The target is a LuxR family transcriptional regulator from Alphaproteobacteria: MIIDSHCHLNMKDFNGDLTNIISNAKRNSIGGMLTISTKIDEFKSISNIAKNNENIWYSLGIHPHNVDQSINDIENVVEKYSEDKKFIGIGETGLDYFYKNTNKNLQIQSFIKHIQLSRDTNLPIIVHTREADKDTIRILKNEYNKKPFKGLIHCFTATQELANEVLKLGFFISISGIITFKNAEPLRKVVKSIPKERLLIETDAPYLSPVPLRGKRNEPANVIHTANYLASLLNIPQNDLYEQTTRNFFNLFSKAEFIK

The starting binder is a nanobody, numbered sequentially along its chain: QWQLVESGGGLVQAGGSLRLSCTASGFTFSFRTMGWYRQTAGNEREWVAFINSRGLTKYADSVKGRFTISRDNAKNTVYLQMNSLKPEDTAVYYCATLDIYGGADDVEVTYWGQGTPVTVSS

Predicted structure:
Amino acid sequence: MIIDSHCHLNMKDFNGDLTNIISNAKRNSIGGMLTISTKIDEFKSISNIAKNNENIWYSLGIHPHNVDQSINDIENVVEKYSEDKKFIGIGETGLDYFYKNTNKNLQIQSFIKHIQLSRDTNLPIIVHTREADKDTIRILKNEYNKKPFKGLIHCFTATQELANEVLKLGFFISISGIITFKNAEPLRKVVKSIPKERLLIETDAPYLSPVPLRGKRNEPANVIHTANYLASLLNIPQNDLYEQTTRNFFNLFSKAEFIK
Amino acid sequence: QWQLVESGGGLVQAGGSLRLSCTASGFTFSFRTMGWYRQTAGNEREWVAFINSRGLTKYADSVKGRFTISRDNAKNTVYLQMNSLKPEDTAVYYCATLDIYGGADDVEVTYWGQGTPVTVSS
């Protein structure tokens, strides 16, 4: 059994096809999926997808690309979902300094608010970082020192330094299909250094299809290609990787209940 | 089949402008990151500009303030508006669909267009 720890099942890329996508994942040993919100107006649709499907869970958060003044309402909106057993994580949140016109100050405010939500809800934080490793490390360390919280770095493409620092905080690190990409040798080197007990796997569907499916719409079923590549990279049996990453998922997302 | 077809290249005087177009087919354009690259003789292709599925953009330092990348998802088309052209902008310009997994050099290009030549005369 494999868990896809990060996908976007509510994206319009799946309109008219979502039932088939979920069915196909289950037929291909994907026993569960965590579907991730990126802004407040997605919360209802993503929670409905999880409600209607066994072993699909969801997270609530505002992606750094989507930060705006609605961060002032995030606590009140999230509270409406607090009783839902399928609401298991805070995110996607974090920092992305790669693109022009980013509002770094607002991203930092939002990231800190999501860390506070993670503490208050006792749910793991799901962190995005791109070209922002120094600030990501600084904020995570400062906030952890105030009061510990659990979390992960999603779709890891960051430096050895970021990996080392978040592992010291007990964080998990999630590996996407990027690990299979031709030019990802520097990433593969860092990933080899990460303890297997801290690894998760994900698709980030509909994005980032692994080899051999590059260029096609990604879907949760494709996480098997990432898992098999990772097992080979770490020189461990495929089934051992499947079991380890599944255990890691439920260790981090302790609120999640698997239904046999 | 995937296709990327560039157009709009040509000969232009220094200080002039050109608008390149790239029309895509055979894949779901709306969620792909698109980019423009250029290549001078004897050199490797270098990135010029990127645009992600949400319309966020990134530019190489050599073209900032002069070039603008944009997209029209309804037409499956990405554009490069090139203003204040210099002789050193002379190159073959390529459209690409790609994934960026780190900084601007951490890129996996999935498919290249055929290229459109641009010559800027002094």
């Amino acid at each position: 059994m494999i868990i896809d720890s990060h996908c976007h099942l509510n994206m319009k890329d799946f309109n008219g096809d979502l039932t088939n996508i979920i069915s196909n994942a289950k037929r291909n040993s994907i026993g569960g999926m965590l579907t991730i919100s990126t802004k407040i107006d997605e919360f209802k649709s993503i929670s409905n997808i999880a409600k209607n499907n066994e072993n699909i869970w969801y997270s609530l958060g505002i992606h750094p690309h989507n930060v705006d003044q609605s961060i002032n309402d995030i606590e009140n909106v999230v509270e409406k979902y607090s009783e839902d057993k399928k609401f298991i994580g805070i995110g996607e949140t974090g920092l992305d300094y790669f693109y022009k016109n980013t509002n770094k100050n607002l991203q930092i405010q939002s990231f800190i608010k999501h860390i506070q939500l993670s503490r208050d809800t006792n749910l793991p934080i799901i962190v995005h970082t791109r070209e922002a490793d120094k600030d990501t490390i600084r904020i995570l360390k400062n906030e952890y020192n105030k009061k510990p919280f659990k979390g992960l770095i999603h779709c890891f493409t960051a430096t050895q330094e970021l990996a080392n620092e978040v592992l010291k905080l007990g964080f998990f690190i999630s590996i996407s299909g990027i690990i299979t990409f031709k030019n990802a040798e520097p990433l593969r080197k860092v990933v080899k250094s990460i303890p297997k007990e801290r690894l998760l796997i994900e698709t980030d569907a509909p994005y980032l299809s692994p080899v051999p499916l590059r260029g096609k719409r990604n879907e949760p079923a494709n996480v098997i290609h990432t898992a098999n590549y990772l097992a080979s990279l770490l020189n461990i049996p495929q089934n051992d990787l499947y079991e380890q990453t599944t255990r890691n998922f439920f260790n981090l997302f302790s609120k999640a209940e698997f239904i046999k | 089949q995937w296709q990327l077809v560039e157009s709009g290249g040509g000969l232009v005087q220094a200080g002039g402008s050109l608008r390149l177009s790239c029309t895509a087919s055979g894949f779901t354009f709306s969620f792909r990151t698109m980019g423009w690259y250029r290549q001078t003789a004897g050199n490797e292709r270098e990135w010029v500009a990127f645009i992600n599925s949400r319309g966020l953009t990134k530019y190489a330092d050599s073209v900032k303030g002069r070039f603008t990348i944009s997209r029209d998802n309804a037409k499956n088309t990405v554009y490069l508006q090139m203003n204040s052209l210099k002789p050193e902008d002379t190159a073959v310009y390529y459209c690409a669909t790609l994934d960026i997994y780190g900084g601007a050099d951490d890129v996996e290009v999935t498919y290249w267009g055929q290229g459109t030549p641009v010559t800027v005369s002094s």

All structures and binding outcomes are computed from modelled interfaces, not measured.

Round 1 introduces F31→W/L56→A/V107→Q into the binder. F31 in CDR1 rests on target D13 and R217, L56 in CDR2 on target H65 and Y99, and the backbone of V107 in CDR3 hydrogen-bonds to target N183. Should these mutations be made, recognition is predicted to deteriorate, so the starting design remains the baseline. The binder shifts: W31 meets target M11, A56 retains only target Y99, and Q107 has no lasting partner. A backbone hydrogen bond to target K100 and a salt bridge to target R214 also disappear.

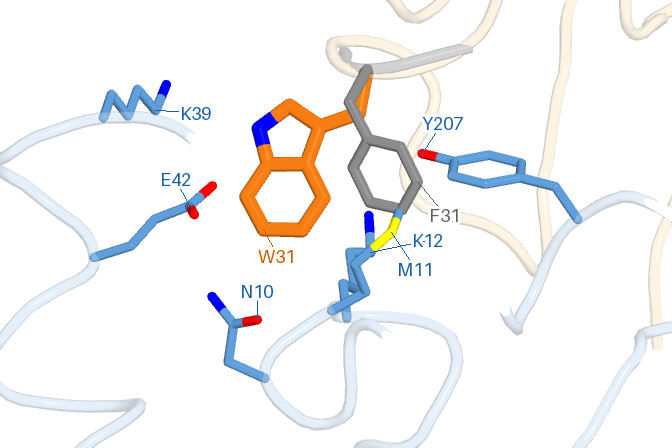
F31→W near target M11, K12 and Y207, with the old binder overlaid on the new pose (old side chain gray, new orange, target blue). The close-ups each come from a single predicted structure, whose polar contacts are dashed; a bond that most other predictions lack is treated as absent in the text.

Round 2 tests A104→V at a CDR3 position that grazes target F98 and E131. With valine in place, predicted binding is about the same, and the mutation is not kept. V104 settles against target F98, but the extra nonpolar contact apparently adds little.

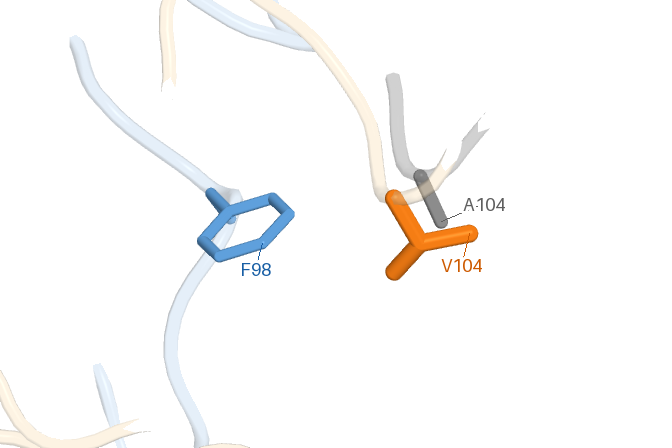
A104→V beside target F98.

Round 3 combines F50→L/E108→R. F50 in CDR2 contacts target F98, while E108 in CDR3 lies against target F181, hydrogen-bonds to the target K182 backbone and forms a salt bridge with target R214. In the model, this mutant looks like a large step backward. No reliable pose emerges. Repulsion between the new arginine and target R214 is a possible cause, although the two mutations are not separated.

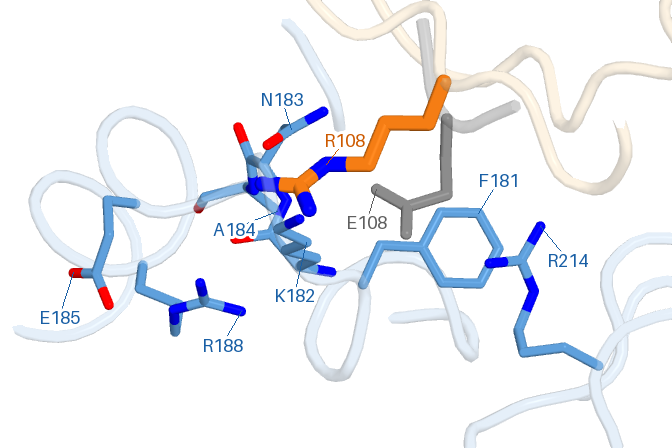
E108→R overlaid on the earlier pose, near target F181, K182 and R214.

Round 4 makes Y101→K in CDR3. The tyrosine lies among target I178, F181, N183 and A184, with hydrogen bonds to target T157 and the N183 backbone. Should lysine replace it, recognition is expected to weaken. K101 only brushes target T157 and I178, suggesting that a flexible, charged side chain fills this largely nonpolar pocket poorly.

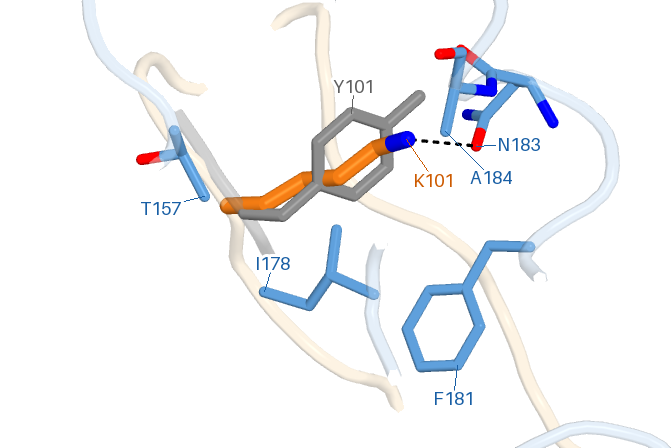
Y101→K among target T157, I178, F181, N183 and A184.

Round 5 pairs L56→W/D99→P. L56 touches target H65 and Y99, and D99 in CDR3 touches target F181 and L208 while forming a salt bridge with target R214. With both in place, predicted binding is far worse, and the binder cannot be placed with confidence. Tryptophan may crowd its site, or proline may distort CDR3 while removing its charge pairing.

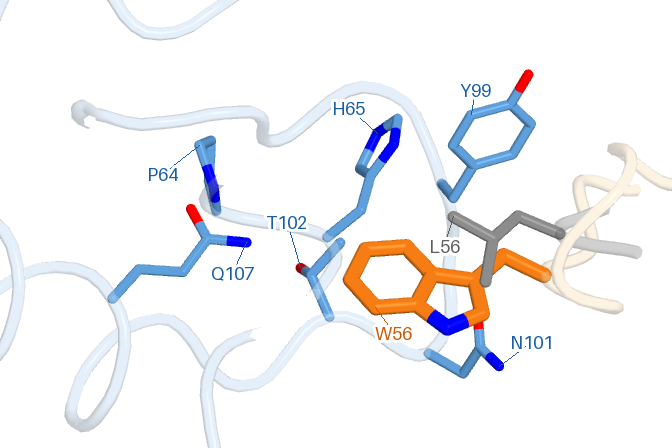
L56→W near target P64, H65 and Y99.

Round 6 applies I100→L to a CDR3 residue resting on target F98. The modelled mutant looks like an improvement and becomes the baseline. L100 keeps that contact and adds a backbone hydrogen bond to target R130. Binder W2 and E108 gain hydrogen bonds to target G215 and N183, respectively, although binder F50 leaves target F98. Moving the side-chain branch away from the backbone may let the loop seat more easily.

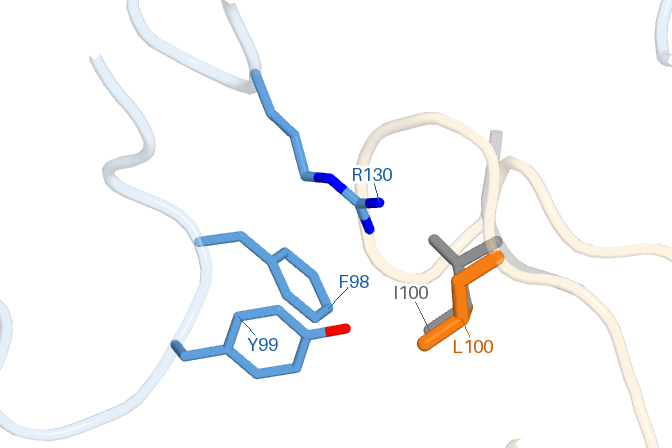
I100→L beside target F98, Y99 and R130.

Round 7 examines G102→S, where the CDR3 glycine lightly touches target F98 and R130. Should serine be introduced, predicted recognition deteriorates sharply. No dependable pose is found, so contacts offer no explanation. The loop may need glycine's small size or its unusual backbone freedom.

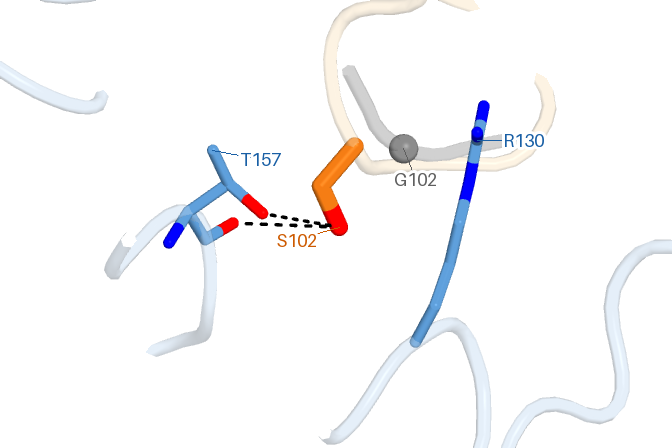
G102→S near target R130 and T157.

Round 8 introduces F31→I/Y101→L/T110→I. In the baseline, F31 contacts target D13, Y207, K216 and R217, Y101 occupies the pocket at target I178 and F181, and T110 in CDR3 hydrogen-bonds to target R214. With all three in place, the binder is predicted to bind better, and they are carried forward. I31 exchanges target K216 for P206, L101 fills the pocket and keeps the backbone bond to target T157, and I110 leans on target R214. Better nonpolar fit is a plausible reason, but no single mutation can be credited.

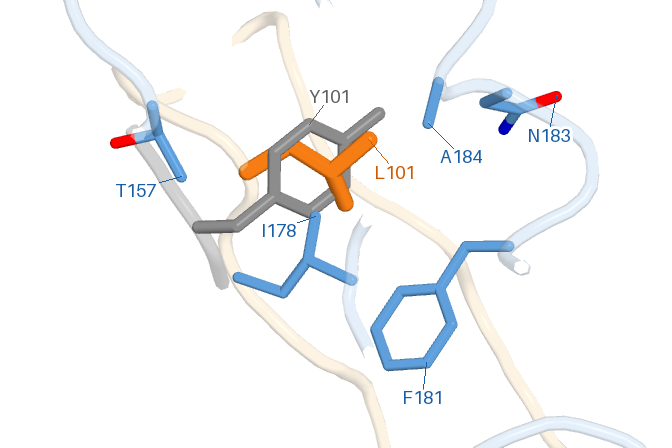
Y101→L among target T157, I178, F181, N183 and A184.

Round 9 tries L100→F at the leucine lying against target F98. The computed result looks essentially unchanged, and leucine stays. F100 contacts the same residue, so the aromatic ring appears to offer nothing extra.

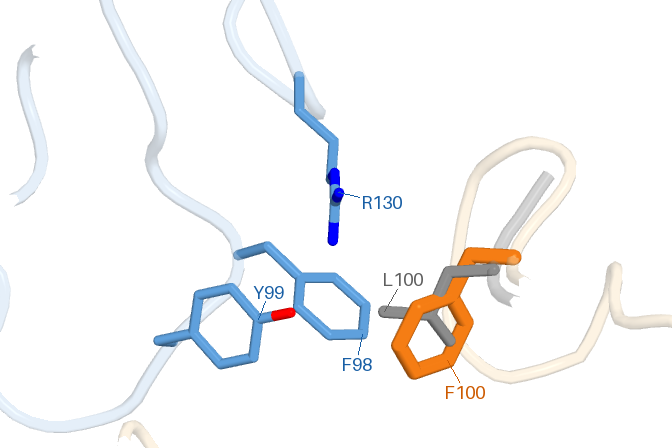
L100→F beside target F98, Y99 and R130.

Round 10 alters CDR2 with S53→L/Y59→R. S53 skims target Y207, and Y59 lies along target K100. Should both be made, recognition is expected to decline. L53 still makes only marginal contact, R59 has no stable partner, and binder S30 loses a hydrogen bond to target D13. Replacing an aromatic ring with a positive charge beside a lysine may contribute.

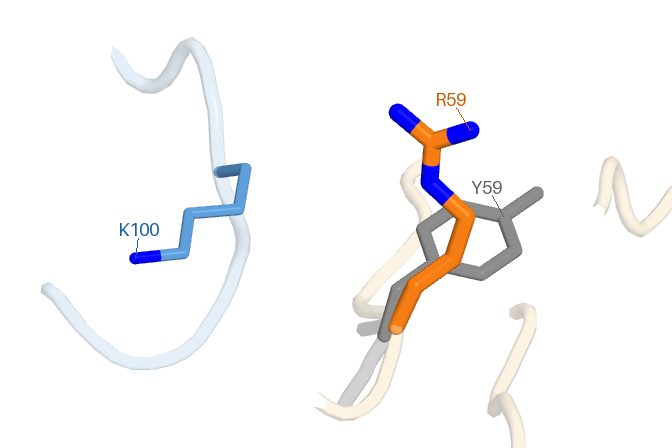
Y59→R beside target K100.

Round 11 makes L101→N at the leucine contacting target I178, F181, N183 and A184. With asparagine in place, modelled binding is far worse. The backbone bond to target T157 survives, but of those four contacts only I178 remains. Because the two side chains are similar in size, the result points to a need for hydrophobic character, consistent with the earlier lysine variant.

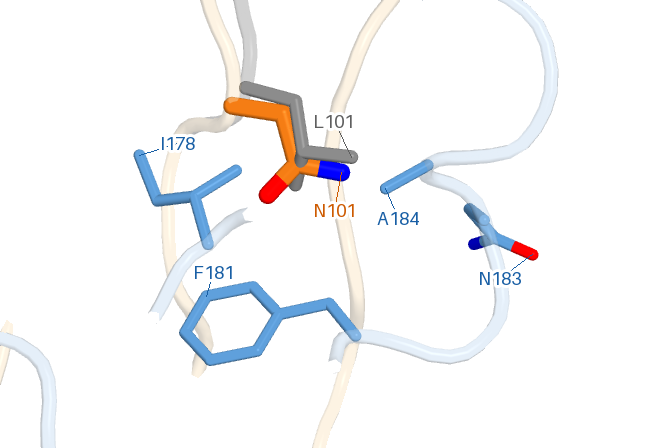
L101→N among target I178, F181, N183 and A184.

Round 12 changes CDR1 with I31→N/R32→K. I31 sits against target D13, P206, Y207 and R217, and R32 lies near the like-charged target R214. This mutant looks like a step backward in the prediction. N31 hydrogen-bonds to target D13 but gives up P206 and R217, binder S30 loses its bond to that aspartate, and K32 merely grazes target G215. Lost packing may outweigh any relief of charge repulsion.

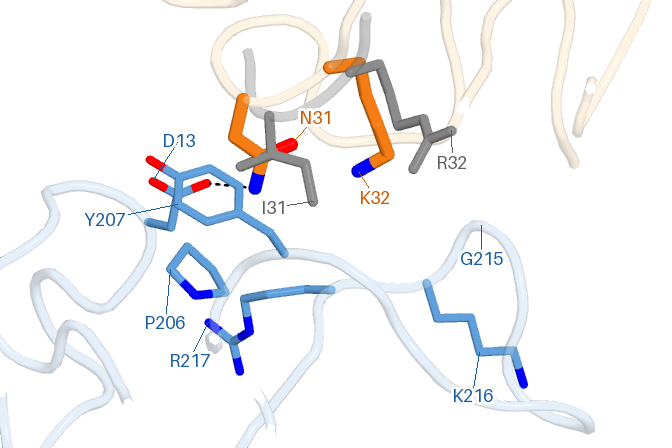
I31→N/R32→K near target D13, P206, Y207, G215 and R217.

Round 13 combines R54→E/L101→W. R54 in CDR2 hydrogen-bonds to target N66, and L101 occupies the pocket at target I178 and F181. Should the pair be introduced, recognition is predicted to improve, making this the new baseline. E54 loses the hydrogen bond, whereas W101 keeps leucine's contacts and also packs against target T157. The binder G103 backbone gains a bond to target E131. Fuller occupation of the pocket is a reasonable explanation, though the effect of E54 is not isolated.

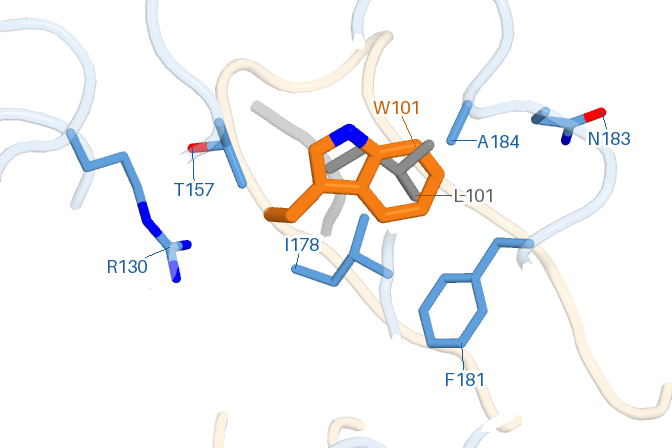
L101→W among target R130, T157, I178, F181, N183 and A184.

Round 14 tests G103→N at the CDR3 glycine now bonded to target E131. With asparagine in place, expected binding is about the same, and glycine is retained. N103 only brushes target F98 and E131. The lost bond may be offset as the binder G102 backbone bonds to target R130 and binder D106 no longer sits near the like-charged target E131.

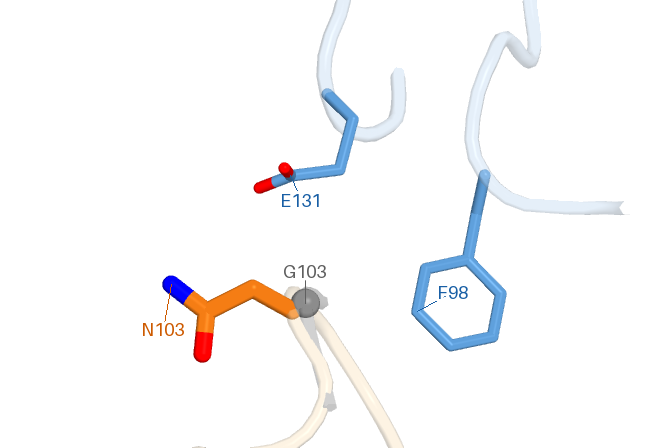
G103→N near target F98 and E131.

Round 15 applies I31→Y/L100→S/G102→S. I31 contacts target D13, P206, Y207 and R217, L100 rests on target F98, and G102 skims target F98, R130 and E131. The modelled mutant looks like a major setback. The pose moves, taking Y31 to target M11 and K12 and S100 away from target F98. S102 gains a backbone bond to target R130, but binder W101 loses its own to target T157. G102→S was damaging alone and may account for much of the loss.

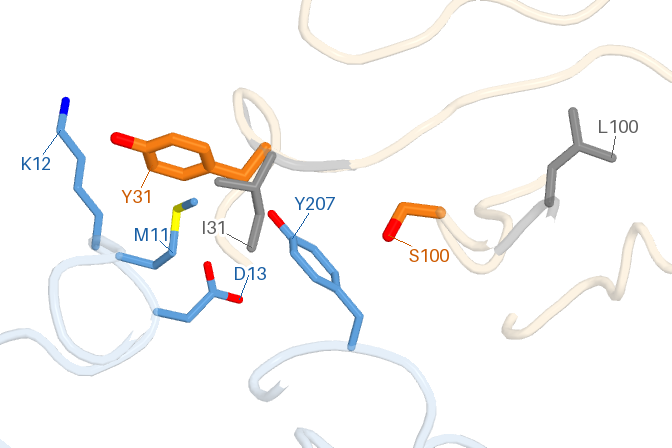
I31→Y/L100→S with target M11, K12, D13 and Y207, the old binder overlaid on the new pose.

Round 16 pairs K58→Y/E108→F. K58 in CDR2 lies against target F98 and hydrogen-bonds to its backbone, while E108 bonds to the backbone of target K182 and N183 and pairs with target R214. Should both be made, computed recognition deteriorates severely. No trustworthy pose results. The aromatic replacements probably cannot reproduce these polar interactions, although either could be responsible.

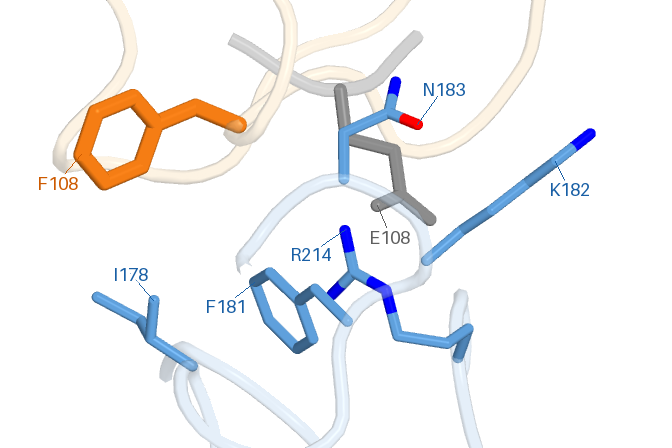
E108→F near target F181, K182, N183 and R214.

Round 17 makes I110→W at the isoleucine leaning on target R214. With tryptophan in place, predicted binding is about level, and the baseline stands. W110 spreads across target F181, V211, R214 and G215, but binder D99 and E108 lose their salt bridges to that arginine. Added packing and lost charge pairing may cancel.

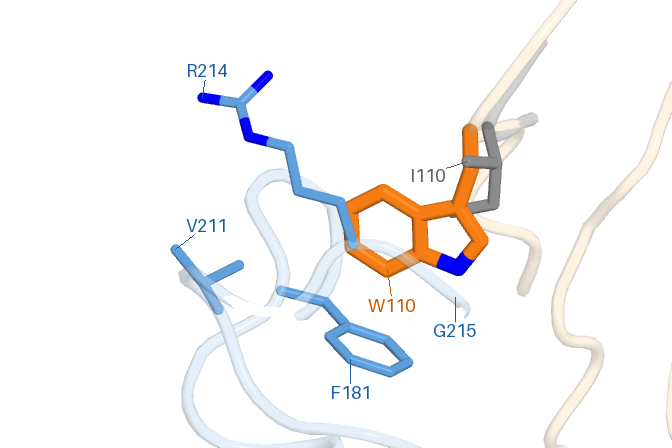
I110→W against target F181, V211, R214 and G215.

The best design is the round 13 baseline, which carries F31→I/R54→E/I100→L/Y101→W/T110→I and is predicted to bind far better than the start, with a confidently modelled interface.

Its sequence is: QWQLVESGGGLVQAGGSLRLSCTASGFTFSIRTMGWYRQTAGNEREWVAFINSEGLTKYADSVKGRFTISRDNAKNTVYLQMNSLKPEDTAVYYCATLDLWGGADDVEVIYWGQGTPVTVSS

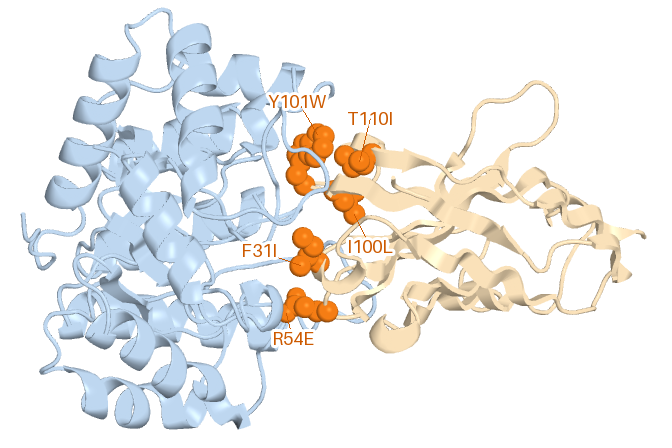
The whole complex, with the target pale blue, the binder pale orange and side chains that differ from the start as orange spheres.

Overall, the predictions favor an interface led by CDR3. Binder position 101 needs a hydrophobic or aromatic side chain for the pocket at target I178 and F181, with tryptophan in the best design. At binder 100, leucine or phenylalanine suits target F98, and glycine is preferred at binder 102. Acidic binder D99 and E108 complement target R214, with I110 alongside, although the acids were replaced only in combination with other mutations. Combined mutations likewise support isoleucine at binder 31 against target P206 and Y207, and retention of binder F50, L56, K58 and Y59 along target F98 to K100.

The predictions disfavor lysine or asparagine at binder 101 and serine at 102. More tentatively, they disfavor tryptophan or tyrosine at binder 31, both of which accompany a shifted pose. Extra bulk at binder 103, 104 or 110 is tolerated but brings no predicted gain.